Design review of a minibinder against a winged helix-turn-helix regulator

The target was a winged helix-turn-helix transcriptional regulator from Alphaproteobacteria.

Target sequence: MLLPPPLPTLEGAQIAELAELLRLLGEPTRLRILLACLTEPASVGDIAARVNIPRSLVSHHLRMLRAGRFLRSTRNGKQIIYSPVDDRIRCILQDLVEHVVEAADERGDG

Starting binder sequence: SDAVLQYYQDLKAKYQRSVDRYERALAGLEPEEVDEEAEEIKEMTPAELQVHIALYQQEVDYFQALVAAAEAQ

Backbone model:
């Protein structure tokens, strides 16, 4: 059995940065928007339609997610297309979703 | 402590610049910086600009509270 490697020690400002990263994910509307981006690159309009949230609010949350380095954007004509910044972010979010699903399955019965 | 305070001050300043940028556009003034966001702002209605202003102001207020808390330590 292999032990996981130890986590690096974080300084106070790095703890604040990590906490802010997690706060950005902890807003349910922003999280729904982020999860909608994981399957394929999408425009603001596409995302707004998928999550049934007003376009201006979606645009705001996408800018915050880009600033937090969860998403990156590229220009396609007049549209801005959003996608996950890298596979690491995708994997972290997939693991969190699976954790939530596993907890729900374990509550059993019905 | 000082590094944490500076981090929160930097985030507050970043969101304050966003507030100012959208308020400038709502006032009909030309953007100070020309980038992709400036181009998107040109296409926004006054109602959309006001939504962005309100949401960025919420971030400013949030980090101002964190700055105040960090200064009290």
């Amino acid at each position: 059995m292999l032990l996981p490697p130890p986590l690096p020690t974080l300084e106070g400002a790095q703890i604040a940065e990590l906490a802010e990263l997690l706060r950005l994910l902890g807003e349910p509307t922003r999280l729904r928007i982020l999860l909608a981006c994981l399957t394929e690159p999408a425009s603001v309009g596409d995302i707004a339609a998928r999550v049934n949230i007003p376009r201006s609010l979606v645009s705001h949350h996408l800018r915050m997610l880009r600033a937090g380095r969860f998403l990156r954007s590229t220009r396609n004509g007049k549209q801005i297309i959003y996608s996950p910044v890298d596979d690491r972010i995708r994997c972290i979010l997939q693991d969190l979703v699976e954790h939530v699903v596993e907890a729900a399955d374990e509550r059993g019965d019905g | 402590s000082d590094a944490v305070l500076q981090y929160y001050q930097d985030l507050k300043a970043k969101y304050q610049r966003s507030v100012d940028r959208y308020e400038r556009a709502l006032a009909g003034l030309e953007p100070e910086e020309v980038d992709e966001e400036a181009e998107e702002i040109k296409e926004m209605t006054p109602a959309e600009l006001q939504v962005h202003i309100a949401l960025y102001q919420q971030e400013v207020d949030y980090f101002q509270a964190l700055v105040a808390a960090a200064e009290a330590q």

All structures and changes in binding described here were predicted by computation, and none was measured.

The Y8F variant was predicted to bind about as well as its parent, the starting design. In the binder's first helix, tyrosine and phenylalanine both rested against target A16, which suggested that the hydroxyl added little. The mutation was not kept.

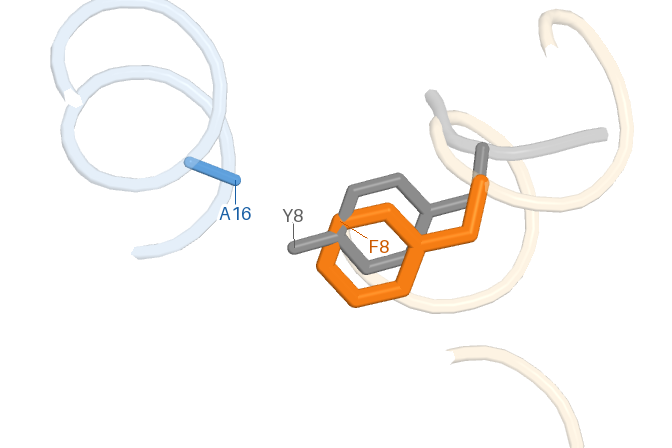
Y8F beside target A16, with the old side chain in gray, the new one in orange and target residues in blue. Only one of the repeated predictions is pictured each time, with dashes for its possible hydrogen bonds; some don't hold up in repeat predictions, and the text doesn't count them.

With F63Y in its third helix, the binder was expected to be a far looser partner. F63 had packed against target E20, whereas tyrosine hydrogen-bonded to target E20 and R23. Elsewhere, binder E39 lost its salt bridge to target R75, and binder E59 no longer sat near the like charge of target E20. The hydroxyl may have disturbed this charged patch, and F63 stayed.

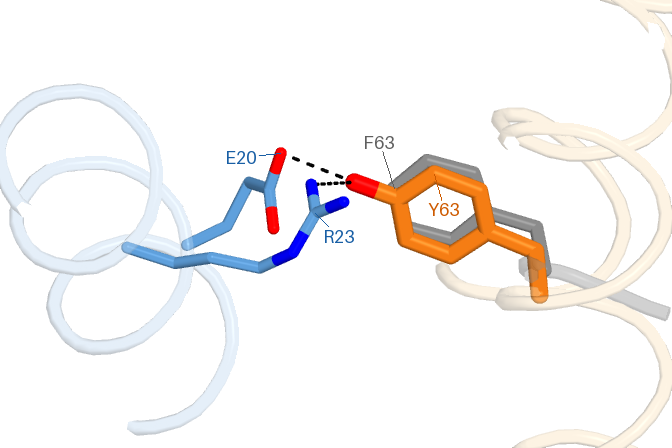
F63Y with target E20 and R23.

Tighter binding was computed for A3V/A70V. In the first helix, A3 had only grazed target A13, while the larger valine packed against target G12. Binder Y7 gained contact with target A13, and binder V4 left target G12. Position 70, in the third helix, had no lasting contact before or after. A closer fit against the small residues of the target loop was the likelier explanation, although neither mutation was tested alone. This variant became the parent.

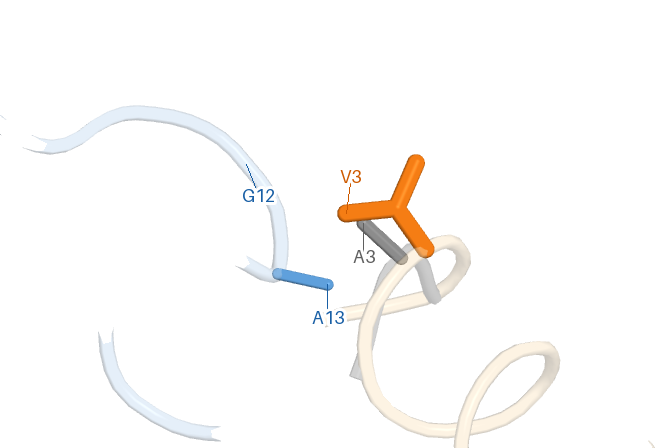
A3V with target G12 and A13.

The Y62H variant was predicted to bind much as the parent did. Histidine preserved the packing of this third-helix position against target R23 and added a hydrogen bond to it. Either ring seemed an adequate neighbor for the arginine, and the mutation was not carried forward.

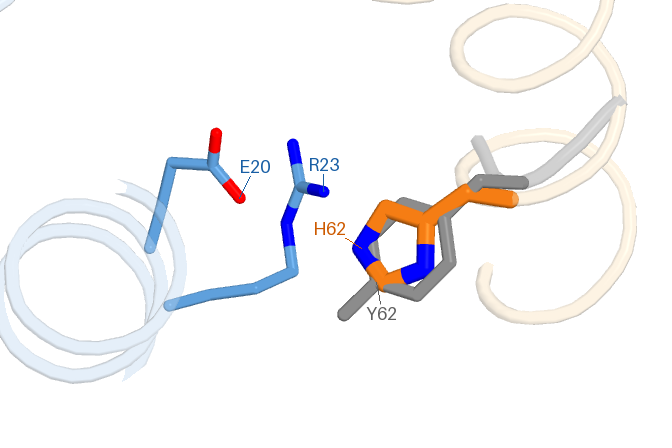
Y62H with target E20 and R23.

Introducing L55F/Y56K made the binder a much looser partner in the prediction. Both original residues lay against target H60 from the third helix. The variant could not be placed reliably on the target, so its contacts were unknown. Added bulk at 55 or a flexible, charged chain at 56 could have spoiled the fit, and the pair was dropped.

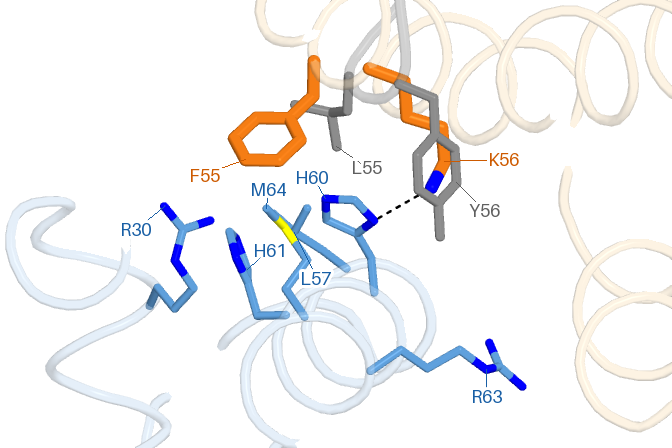
L55F/Y56K with the target surface around L57, H60, R63 and M64.

For Y56F alone, the computed binding was far weaker. The ring still packed against target H60, but binder E36 lost a salt bridge to target R66. Since only a hydroxyl had been removed, that group appeared important, although the local contacts did not show why. Y56 was retained.

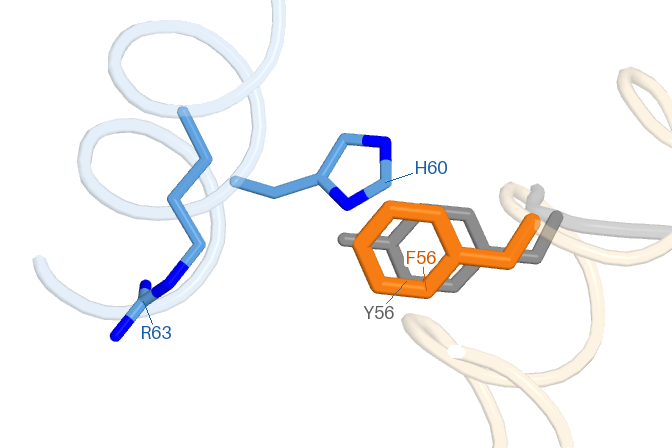
Y56F with target H60 and R63.

The E40D/L55K variant was expected to bind less tightly than the parent. In the second helix, the shorter D40 kept the salt bridge to target R63 but lost the hydrogen bond to target S59. K55 still touched target H60 and also reached target L57. Either the reduced reach at 40 or a charge in a packing position at 55 might have been costly, and neither was kept.

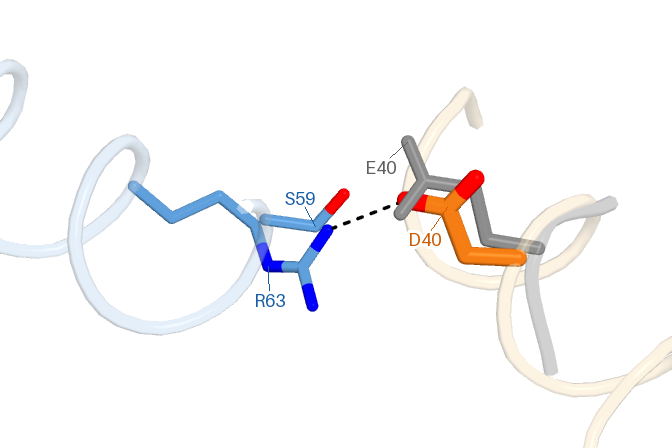
E40D with target S59 and R63.

With H52D in the third helix, the binder's predicted affinity was essentially unchanged. Histidine had packed against target S56 and hydrogen-bonded to its backbone, whereas aspartate formed a hydrogen bond to target H60 and a salt bridge to target R63. Binder Y22 and Y56 gained hydrogen bonds to that arginine, and binder E40 traded its bond to target S59 for packing against target I80. Gains and losses apparently balanced, and the parent stood.

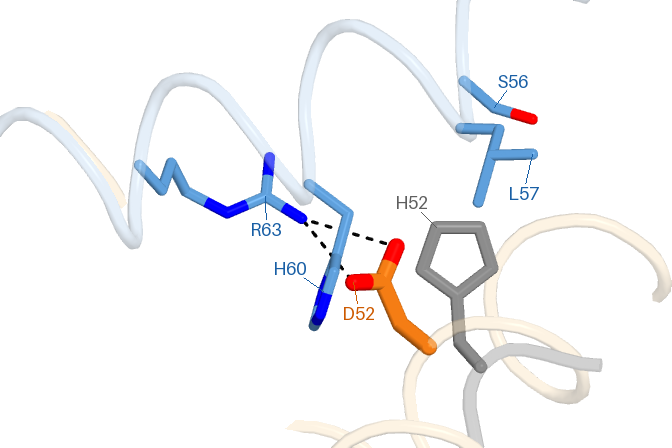
H52D with target S56, L57, H60 and R63.

Much weaker binding was computed for Y56G/E59Q. Glycine left almost no contact with target H60. Further along the third helix, Q59 still packed against target M64 and removed the like-charge pairing with target E20, but a hydrogen bond replaced the salt bridge to target R23. Binder E36 also lost its bridge to target R66, and binder H52 let go of target S56. The missing ring and the missing charge were both plausible causes, and the pair was discarded.

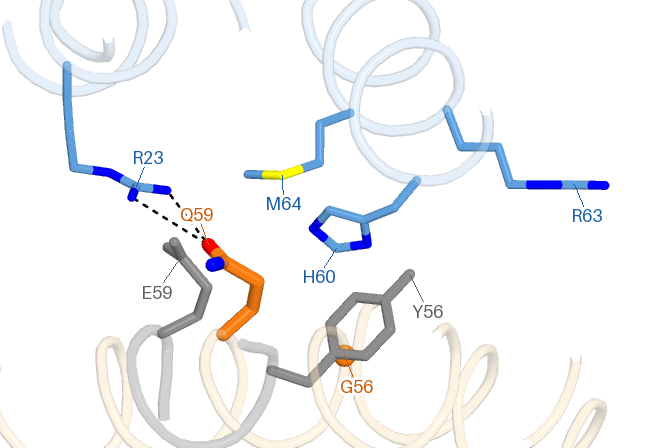
Y56G/E59Q with target R23, H60, R63 and M64.

The Y22I/Y56F variant was predicted to bind far less tightly than the parent. Y22, in the first helix, had only brushed target R63, while Y56 had rested on target H60. No dependable bound structure emerged. Y56F had already been very damaging alone, so the result said little about Y22I, and neither was adopted.

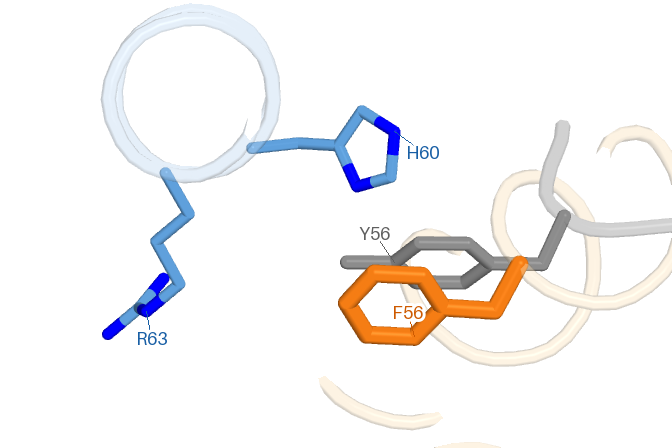
Y56F with target H60 and R63.

Putting Y7M into the first helix gave a far looser modelled partner. Methionine kept the contacts with target A16 and E17 but lost target A13. Binder V3 came away from target G12, while binder V4 gained target A16. A flexible chain probably could not cover this patch as the broad tyrosine did, and Y7 stayed.

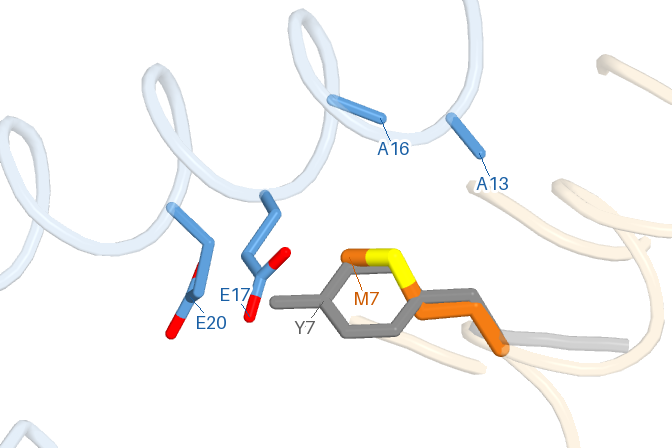
Y7M with target A13, A16, E17 and E20.

For E36Q/E37F, in the second helix, the computed binding was weaker. E36 had formed a salt bridge with target R66 and packed against target I80, whereas Q36 hydrogen-bonded to target S73 and made a backbone hydrogen bond with target R75. F37 packed against target R63, R66 and I80 but gave up the salt bridge to R63, to which binder Y22 gained a hydrogen bond. The new contacts seemed not to repay the loss of negative charge beside these arginines, and the pair was dropped.

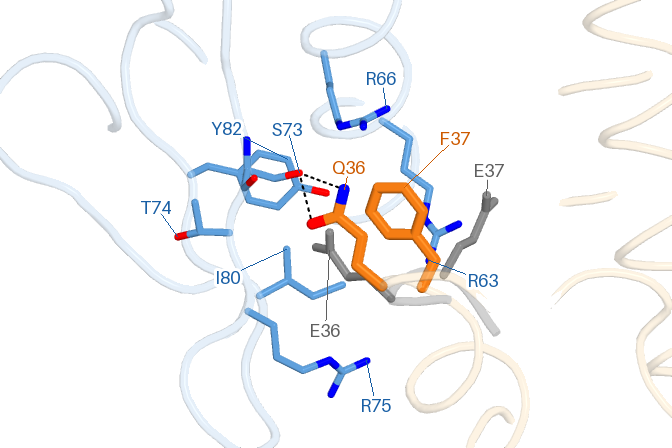
E36Q/E37F near target R63, R66, S73, R75 and I80, with the old binder laid onto the new pose.

The H52S/E59Q variant was expected to bind far more weakly than the parent. Serine exchanged the histidine's contacts with target S56 for a hydrogen bond to target H60. Q59 again stayed against target M64 and reduced the salt bridge with target R23 to a hydrogen bond. Both variants containing E59Q had fared badly, which pointed to the value of that charge, though the mutation was never isolated. The parent was unchanged.

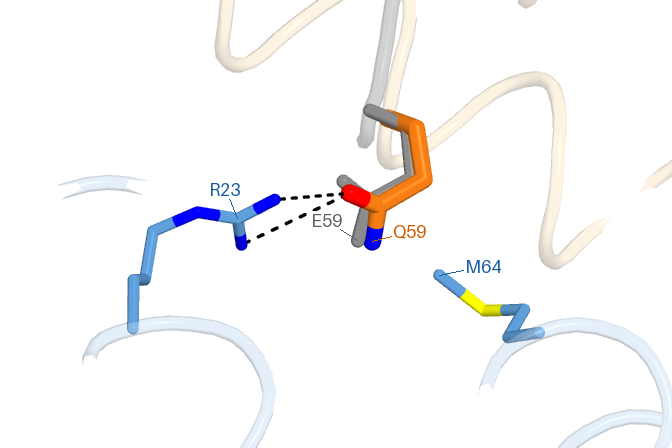
E59Q with target R23 and M64.

With E48K, the binder became a looser partner in the prediction. Both side chains at this third-helix position only skimmed target S56, so direct contacts did not explain the result. Farther away, binder V3 lost target G12 and binder Y7 lost target A13. The charge reversal may have shifted the binder on an arginine-rich surface, and E48 was retained.

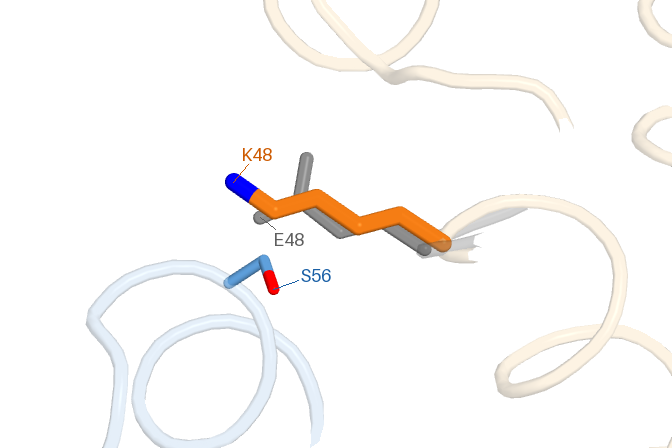
E48K with target S56.

Far weaker binding was computed for Y7H/E40Q. Y7 had covered target A13, A16 and E17, and E40 had bonded to target S59 and R63. The variant's placement was too uncertain to assign new contacts. A smaller ring and a neutral amide may have loosened two separate parts of the interface at once, and neither was kept.

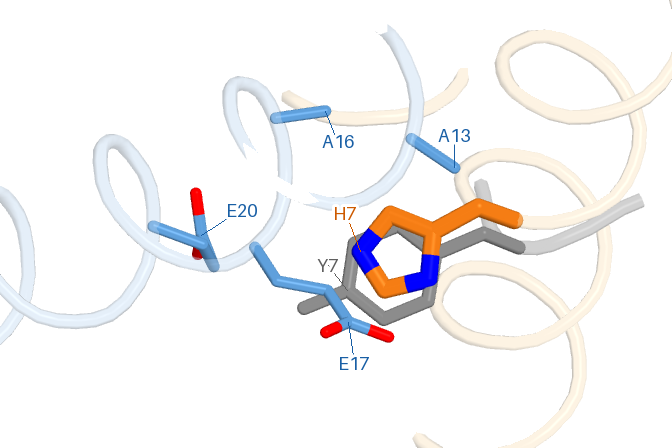
Y7H with target A13, A16, E17 and E20.

The E37H/E59R variant was predicted to bind much less tightly than the parent. The two glutamates had formed salt bridges with target R63 and R23, respectively, and no reliable complex was obtained without them. Losing both acids and placing a positive charge near target R23 probably undid the charge pairing, and the variant was set aside.

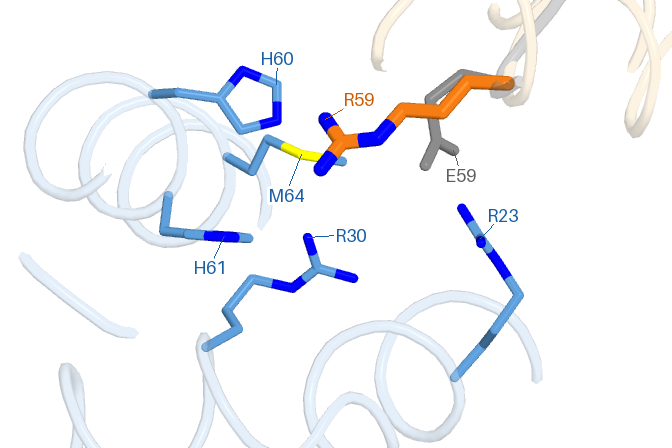
E59R near target R23, H60 and M64, with the variant laid onto the parent's pose.

Introducing Y7F/Y62F gave a looser predicted partner. F7 kept target A16 and E17 but touched target E20 instead of A13, and binder V4 replaced V3 against target G12. F62 packed on target R23 as tyrosine had. The loss of the same loop contacts as in Y7M hinted that the Y7 hydroxyl helped seat the first helix, although Y62F could also have contributed. Both tyrosines stayed.

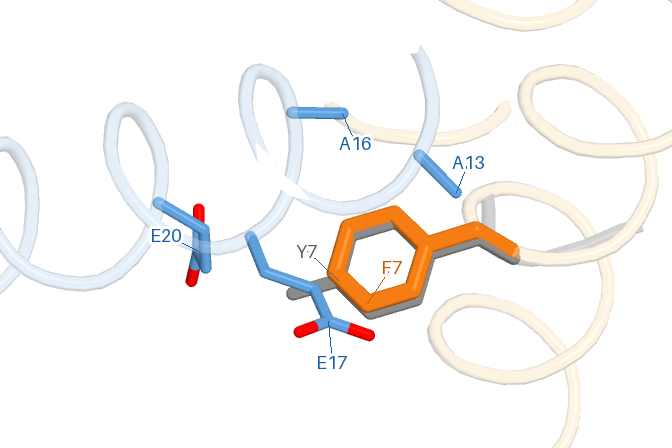
Y7F with target A13, A16, E17 and E20.

For H52N, the computed binding was tighter. Asparagine gave up the contacts with target S56 and hydrogen-bonded to target H60. Aspartate and serine had also made that bond, so it was unlikely to be the whole explanation. The neutral amide may have supplied it without the rearrangement around target S59 and R63 seen with aspartate, while any benefit of serine could have been masked by E59Q. This variant became the parent.

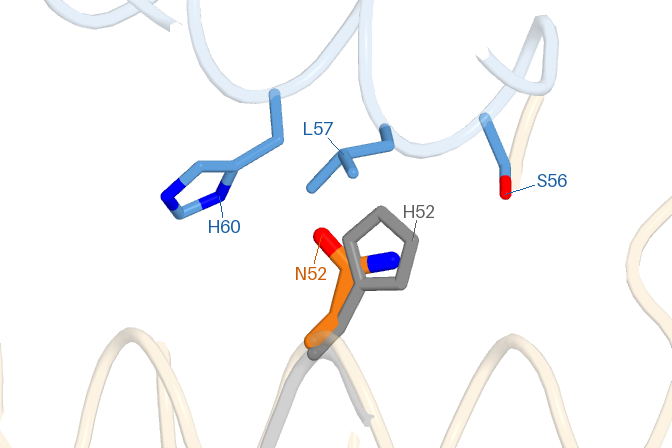
H52N with target S56, L57 and H60.

The F63H variant was expected to bind about as well as this new parent. Histidine replaced the packing against target E20 with a hydrogen bond, and binder L11 gained packing against the same glutamate. Unlike the longer tyrosine, it did not bond to target R23, which may have been why it was tolerated. The mutation was not kept.

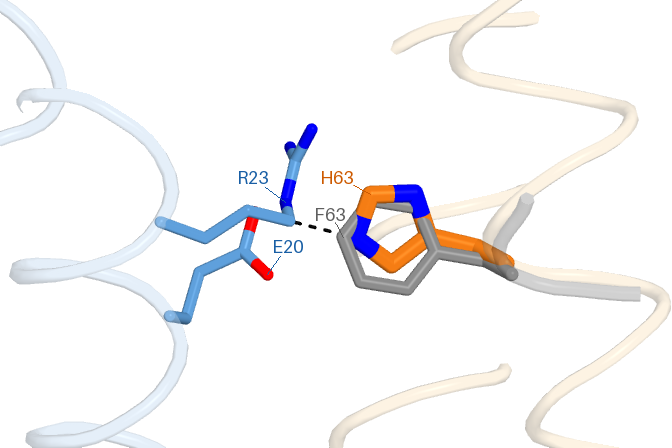
F63H with target E20 and R23.

The best design overall carried A3V/H52N/A70V. It was predicted to bind far more tightly than the starting design, and its interface was modelled with confidence.

Final binder sequence: SDVVLQYYQDLKAKYQRSVDRYERALAGLEPEEVDEEAEEIKEMTPAELQVNIALYQQEVDYFQALVAAVEAQ

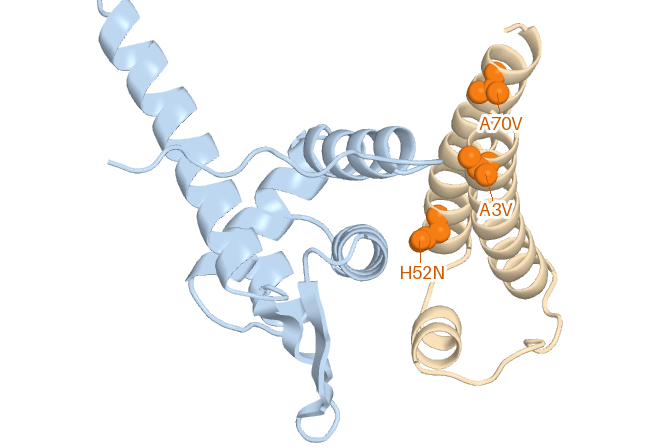
The final complex, with the target in pale blue, the binder in pale orange and the side chains of A3V, H52N and A70V as orange spheres.

In the binder's first helix, the predictions favored close packing on target G12, A13 and A16, with valine at 3 (tested only alongside V70) and tyrosine at 7. In the third helix, they favored surrounding target H60 with a neutral amide at 52, leucine at 55 and tyrosine at 56. They also favored glutamates facing the target's arginines, with binder E36 at target R66, binder E37 and E40 at target R63, and binder E59 at target R23. The evidence for these acids and for L55 came only from paired mutations.

Binder positions 8, 62 and 63 were more forgiving, accepting phenylalanine, histidine and histidine, respectively, with little predicted change. The changes to avoid, by these predictions, were replacing binder Y7 or Y56, putting tyrosine at binder position 63, and removing or reversing the binder's negative charges, even at a peripheral site such as E48.